Scientist: The starting design is a nanobody, numbered sequentially along its chain: QVQLQESGGGLVQAGGSLRLSCAASGRTDSIKAMGWFRQAPGKEREFVATITKLFDLIYYTDSVKGRFTISRDNAKNTVYLQMNSLKPDDTAVYYCAASRPENLVLKTPSDYDYWGQGTQVTVSS

Its target is an antibiotic biosynthesis monooxygenase from Euryarchaeota, or a domain of it: MGEDTIFSIGEWTVTPGKEKVFLEKWRDFSQWSLNHINGGRWVYVVQDRERPNKFISFGIWESAEDYAAWRHSTKFKSAFAEFGNLCDKVEYSTSTEVLHRYR

The two are predicted to dock like this:
């Protein structure tokens, strides 16, 4: 059975002035996710260099099963509710890897 | 093709309660979120509450937290807003809205594709 890497991608427009709290909550949630959901995944959150309230999150999941376990956790629901209270807008999608290169 | 019909508005004394309903009809399988906005005289339409299909997430504006509860009956394609401990500042026309795009946080009017006609809520002191 072949497994496809799943990318979960979020675009976050954080309410101006709430960026620090947003990152604190994201840090706590990402640490929980890495400790409790198997699958050898990576989590990145990046900040737009020109628009400090704009962030992009990347979750990398080794399989659809790993992504589903994360997505359906009770911690996910509570964490994303908190993120949404700190944001004016959140856009979210999932994608399949089509190309990667390592050095 | 989605029609939204609000009901439940009216006149109530401060401290009272009202329950608003919004029934969706038409191509309701395309709806990914429903919510409530309100507009007081001389003010812009403001976000009140939303419930999304993706992850069943619920958001409230700060001024109604603990007093208002949004809920959904999927079998009836209906969303409700239970409004308790009403204040004169809650006086407004309340609008139901529905969105087709699958987004997690939908707090602005431009995020919503369909709108009801509005129902008046008046809270007397």
């Amino acid at each position: 059975m072949g497994e496809d890497t799943i990318f979960s991608i979020g675009e976050w427009t954080v309410t101006p002035g709430k960026e620090k709290v947003f990152l604190e909550k994201w840090r706590d949630f990402s640490q929980w996710s890495l400790n409790h959901i198997n699958g050898g995944r990576w989590v990145y959150v990046v900040q737009d260099r020109e628009r400090p309230n704009k962030f992009i999150s990347f979750g990398i999941w080794e399989s659809a099963e790993d992504y589903a376990a994360w997505r359906h956790s009770t911690k996910f629901k509570s964490a994303f509710a908190e993120f949404g209270n700190l944001c004016d807008k959140v856009e979210y999608s999932t994608s399949t890897e089509v190309l990667h290169r390592y050095r | 093709q989605v029609q939204l019909q609000e009901s439940g508005g009216g006149l109530v004394q401060a401290g009272g309660s009202l329950r608003l309903s919004c029934a969706a009809s038409g191509r309701t399988d395309s709806i990914k979120a429903m919510g409530w906005f309100r507009q007081a005289p001389g003010k812009e339409r403001e976000f009140v509450a939303t419930i999304t299909k993706l992850f069943d997430l619920i958001y409230y504006t700060d001024s109604v937290k603990g007093r208002f509860t949004i809920s959904r009956d999927n079998a009836k394609n209906t969303v409700y807003l239970q409004m308790n401990s009403l204040k004169p500042d809650d006086t407004a026309v309340y609008y139901c809205a529905a969105s087709r795009p699958e987004n997690l946080v939908l707090k602005t009017p431009s995020d919503y594709d369909y709108w009801g006609q509005g129902t008046q809520v008046t809270v007397s002191s």

How does the nanobody sit?

Colleague: It has no reliably predicted placement. All structures and outcomes here are computed, not measured. Each variant is compared with the template, the best design so far.

Scientist: Up, down or flat: how does L54I, in the binder's CDR2 loop, affect binding?

Colleague: Down, by prediction, so leucine stays. Isoleucine branches closer to the backbone, but neither design settles into a pose that could explain the difference.

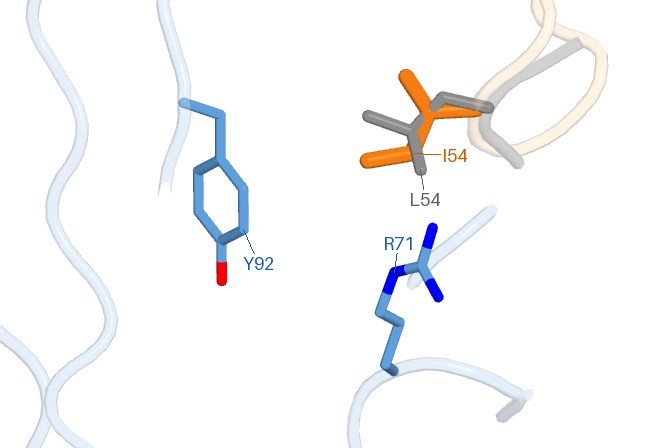
L54I near target R71 and Y92, with the old side chain gray, the new one orange and target residues blue. These views use one predicted model apiece and draw its polar contacts as dashes; the text goes by what most predictions agree on, which may be fewer bonds.

Scientist: If L104G, in CDR3, were built, would it beat the template?

Colleague: Probably not; it is predicted to fall short. Glycine removes a hydrophobic side chain and loosens the backbone. Either might hurt, though both poses remain uncertain.

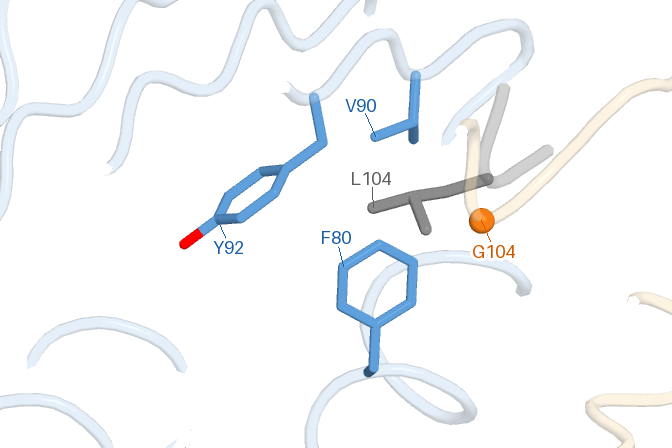
L104G with target F80, V90 and Y92.

Scientist: What does L54M/P101R do to the bound state?

Colleague: It stabilises it in the model, and becomes the template. A credible pose appears, with the binder's flexible M54 against the ring of target Y92. R101, in CDR3, finds no lasting partner. The changes arrive together, so neither can take the credit alone.

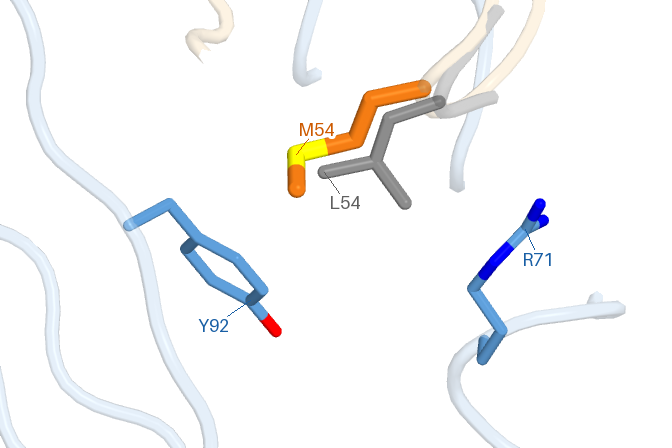
L54M with target R71 and Y92.

Scientist: Summarise the consequence of F55Q, in CDR2.

Colleague: Reduced predicted binding. The binder's F55 rests against target R71, F76, F80 and Y92, and with glutamine the pose becomes uncertain. A polar amide probably cannot replace a ring in that largely aromatic patch.

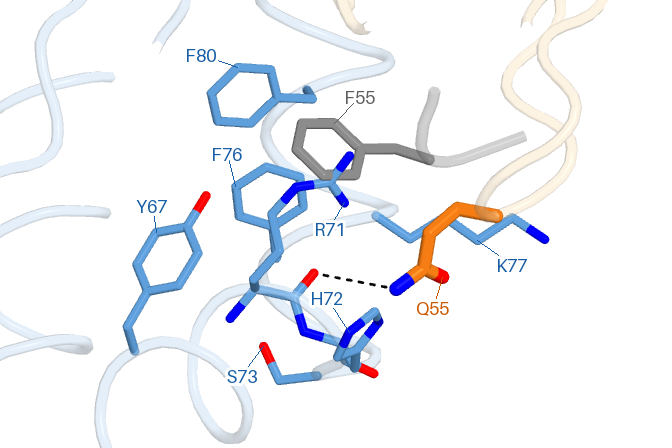
F55Q amid target residues including R71, F76, K77 and F80.

Scientist: Which way does E102K, in CDR3, move binding?

Colleague: Up, in the prediction, and it is kept. Neither side chain holds a target contact, so the effect looks indirect. Binder N103 now meets target V90, and binder V105 forms a backbone hydrogen bond with that strand residue. Binder L104 trades target Y92 for W12, while binder D56 loses its hydrogen bond to target K77.

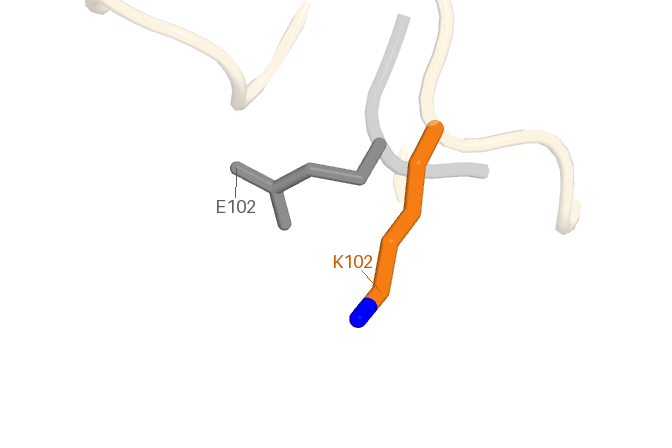
E102K, with no target residue close enough to draw.

Scientist: Would T108I, further along CDR3, outdo the template?

Colleague: Most likely yes, by the model, so it carries forward. Threonine only grazes target D88, whereas isoleucine lies against D88 and K89. Even charged residues have carbon stems, which plausibly suit a hydrophobic neighbour. The gain comes despite binder F55 losing target F80.

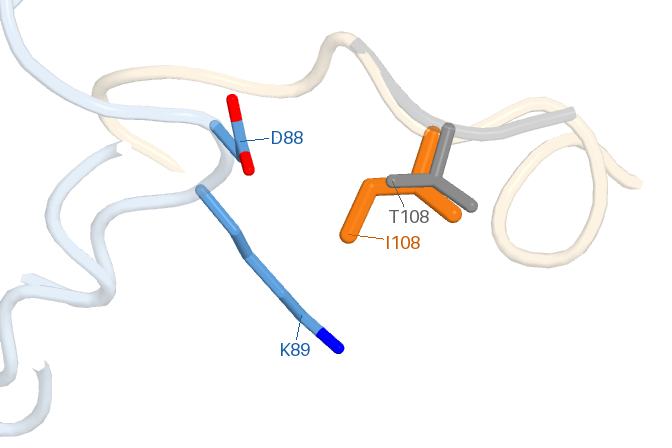
T108I with target D88 and K89.

Scientist: How does D111K, in CDR3, affect the bound state?

Colleague: It is predicted to destabilise it greatly. The binder's D111 forms a salt bridge with target K89, and lysine puts a positive charge there instead. Attraction turning into repulsion is the likely cause. Binder L57 and N103 lose contacts too.

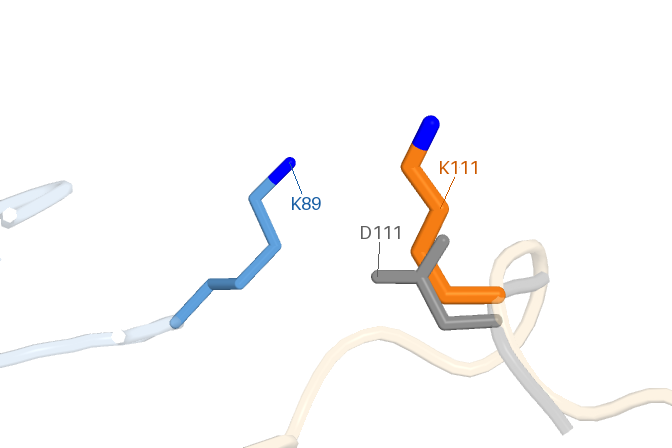
D111K with target K89.

Scientist: And the consequence of Y59D/V105P, spanning both loops?

Colleague: Sharply reduced predicted binding, with no dependable pose. Binder Y59 covers target A81 and G84 and hydrogen-bonds to the F80 backbone, while binder V105 pairs its backbone with target V90. Aspartate puts charge against a nonpolar surface, and proline lacks a backbone NH to donate. Either could be responsible.

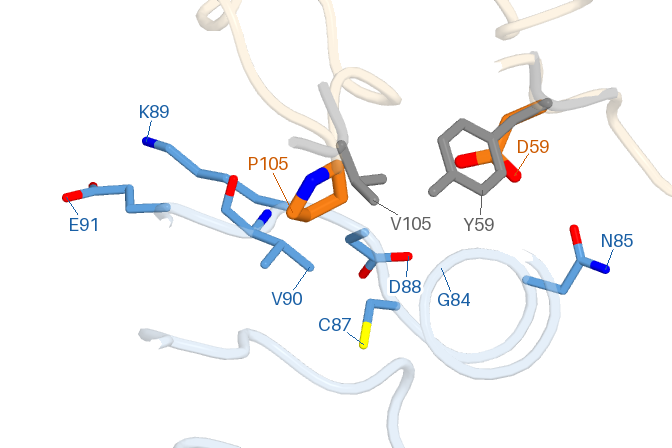
Y59D/V105P laid onto the earlier pose, with target residues including G84, K89 and V90.

Scientist: Up, down or flat for M54Y?

Colleague: Down, as modelled. Tyrosine still touches target Y92, but binder L57, L104 and V105 lose target K77, W12 and G84, respectively. The rigid ring may shift the loops where methionine can adapt.

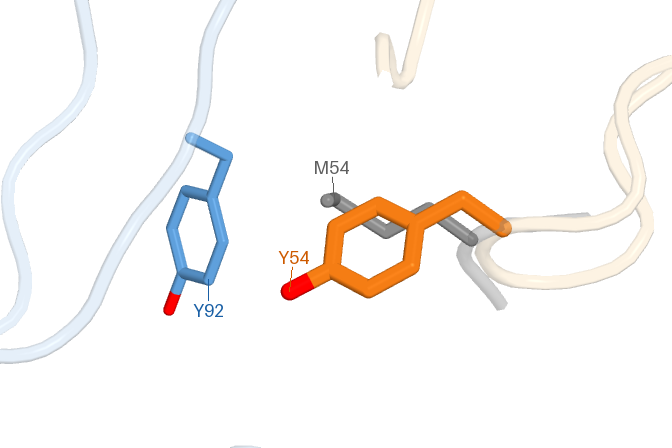
M54Y with target Y92.

Scientist: If R101D were built, would it beat the template?

Colleague: Probably not; it is predicted to fall far short. Binder R101 now sits near the like-charged target K89, so an acid looks attractive, yet aspartate forms no steady contact. Some packing appears elsewhere, but binder V105 loses its backbone bond to target V90, and binder L106 leaves K89. Position 101 may matter through the loop's shape.

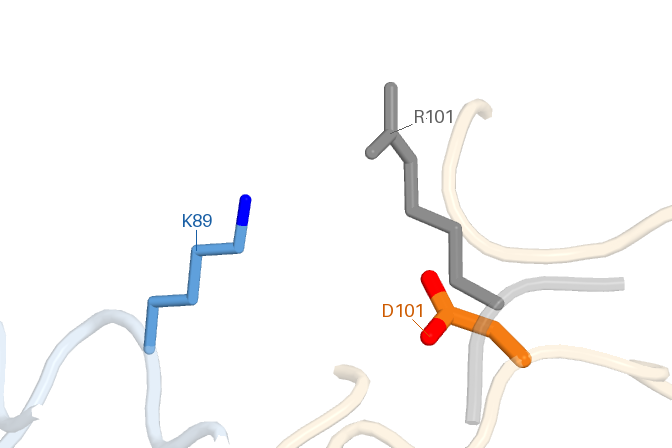
R101D with target K89.

Scientist: How would you characterise the bound state with N103I?

Colleague: Stabilised, according to the prediction, making this the template. Asparagine touches target V90 and hydrogen-bonds to its backbone; isoleucine instead lies against K89 and E91. Covering their carbon stems apparently outweighs that bond and the contacts shed by binder L57, L104 and V105.

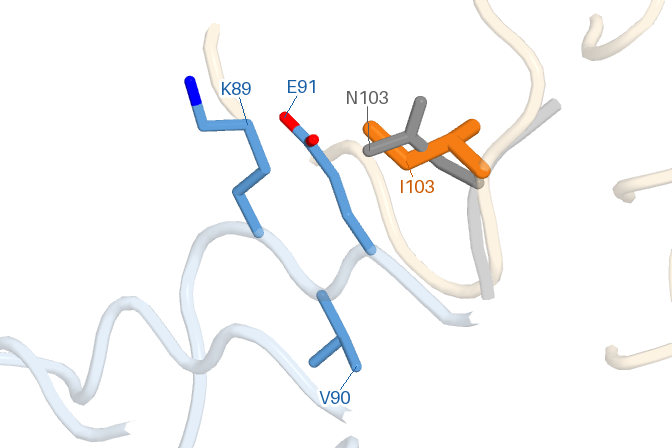
N103I with target K89, V90 and E91.

Scientist: Summarise what M54E/L106G does.

Colleague: It greatly reduces predicted binding. Glutamate hardly reaches target Y92, and glycine gives up leucine's packing on target K89, merely brushing D88. Binder I103 also loses K89 and E91. New contacts, including a backbone bond from binder K102 to Y92, do not compensate. Both changes remove hydrophobic surface, and their shares cannot be separated.

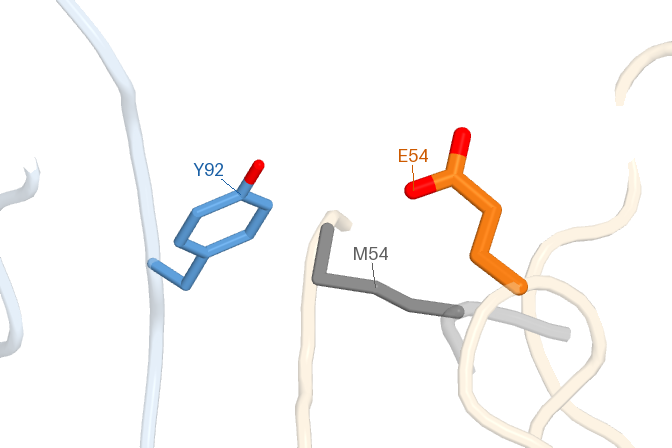
M54E with target Y92.

Scientist: Does Y59I send binding up, down or nowhere?

Colleague: Up, the model says, and it joins the template. Isoleucine keeps the contacts with target A81 and G84 but gives up the hydrogen bond to F80. Binder F55 regains F80 and gains a backbone hydrogen bond with target K77, while binder L57 reaches A81. The smaller side chain may let CDR2 settle closer.

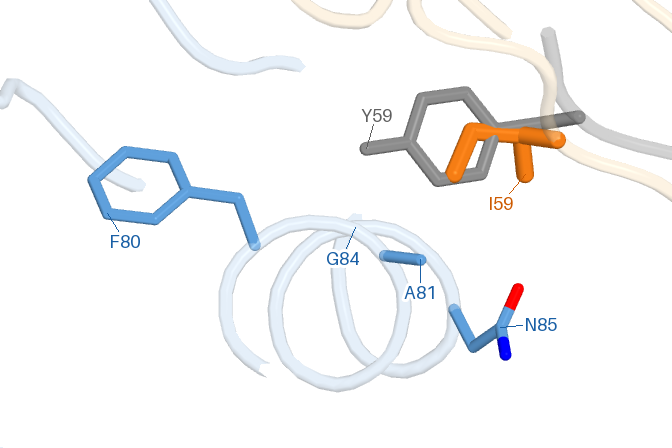
Y59I with target F80, A81, G84 and N85.

Scientist: Would F55Q beat the template in this new background?

Colleague: Probably not; it is expected to fall well short. Glutamine keeps none of the ring's contacts, binder M54 loses target Y92, and binder L57 and I59 lose target A81. A new hydrogen bond from binder K65 to target N85 is no substitute. F55 seems to anchor the whole loop.

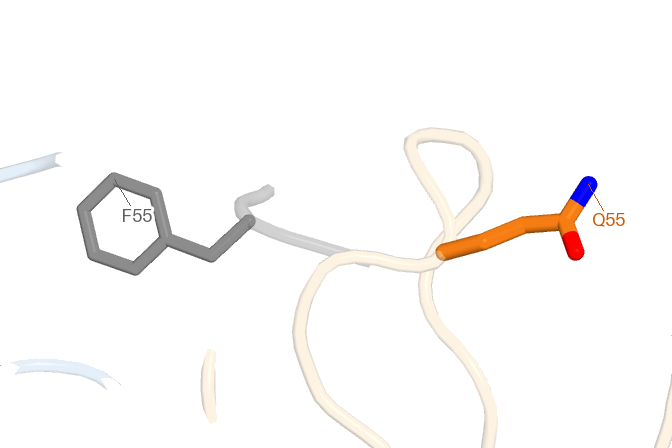
F55Q with the old binder laid onto the new pose and no target residue close enough to draw.

Scientist: What is the impact of I108L on the bound state?

Colleague: Strong destabilisation is predicted. Leucine, though an isomer of isoleucine, fails to hold target D88 and K89. Binder V105 picks up K89, but binder L106 loses it, K107 loses its packing on D88, and F55 loses its bond to target K77. Shape appears to matter as well as hydrophobicity.

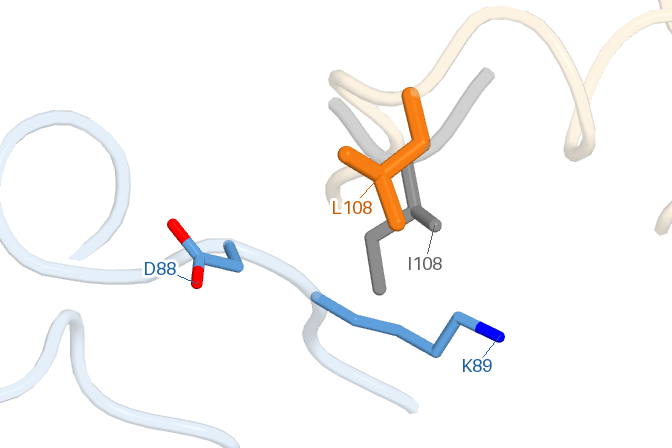
I108L with target D88 and K89.

Scientist: And the consequence of going back with I108T?

Colleague: Much reduced predicted binding. Threonine has no stable target contact, and binder F55, V105 and L106 respond as they do with leucine. It branches like isoleucine but is smaller and polar, so branching alone seems insufficient.

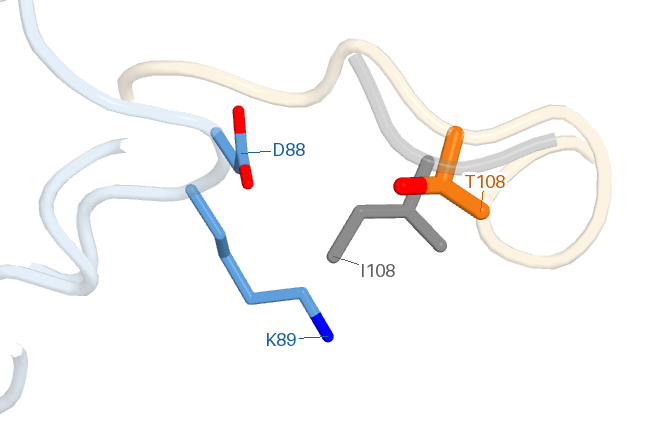
I108T with target D88 and K89.

Scientist: Up, down or flat for I108R?

Colleague: Far down, by prediction. Arginine only skims target D88, forming no salt bridge, and the same neighbours shift, with binder K107 also losing its packing on target C87. The position seems to need a compact hydrophobic fit more than a complementary charge.

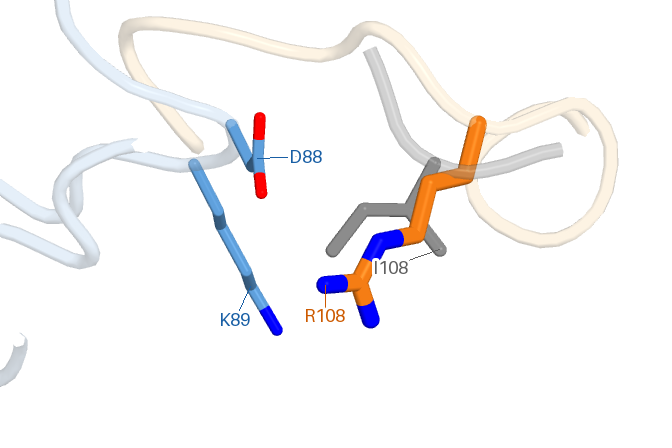
I108R with target D88 and K89.

Scientist: If K107R, in CDR3, were built, would it beat the template?

Colleague: Probably not; the model puts it far behind. Binder K107 hydrogen-bonds to the backbones of target G84, N85 and C87, at a helix end, and pairs its own backbone with D88. Arginine keeps these bonds, adds one to N85 and shifts its packing from C87 to N85, while binder F55 loses its bond to target K77. The contacts do not readily explain so large a drop.

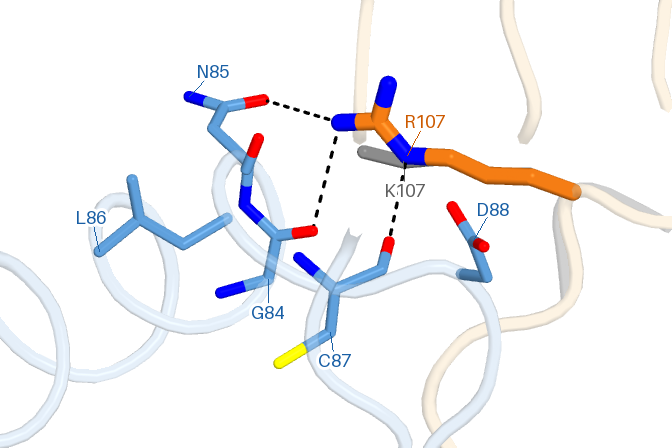
K107R with target G84, N85, L86, C87 and D88.

Scientist: Which design is best overall?

Colleague: The one carrying L54M/Y59I/P101R/E102K/N103I/T108I, with a confidently modelled interface and far better predicted binding than the start: QVQLQESGGGLVQAGGSLRLSCAASGRTDSIKAMGWFRQAPGKEREFVATITKMFDLIIYTDSVKGRFTISRDNAKNTVYLQMNSLKPDDTAVYYCAASRRKILVLKIPSDYDYWGQGTQVTVSS

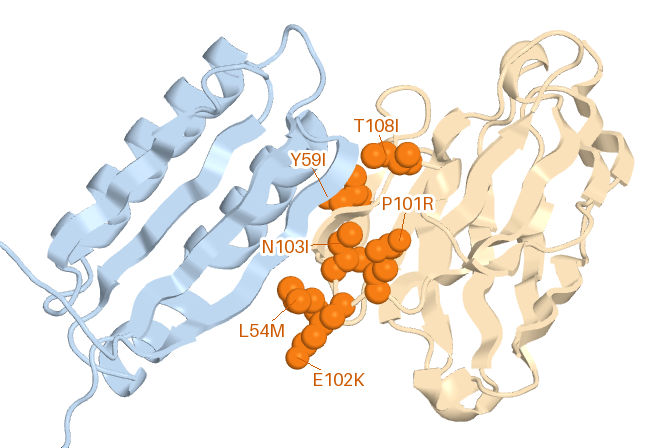
The final complex, with the target pale blue, the binder pale orange and the changed side chains as orange spheres.

Scientist: So what does this target want from a binder?

Colleague: The predictions favor hydrophobic CDR2 side chains over the target's helical face and neighbouring Y92. Binder F55 supplies a ring against R71, F76, F80 and Y92, flexible M54 meets Y92, and aliphatic L57 and I59 cover F80, A81 and G84.

In CDR3, they favor backbone pairing with the target strand: binder L104 and V105 with V90, and K107 with D88. Around that, binder I103, L106 and I108 cover the stems of target D88, K89 and E91, and L104 reaches F80 and Y92. Lysine at binder 107 caps the helix end, and aspartate at 111 pairs with target K89. Binder R101 and K102 stay, although any benefit looks indirect.

The predictions argue against glutamine at binder 55, tyrosine at 54, aspartate at 101, lysine at 111, and glycine at 104. Even conservative swaps at 107 and 108 fare badly, so the modelled interface appears to demand the right shape as much as the right chemistry.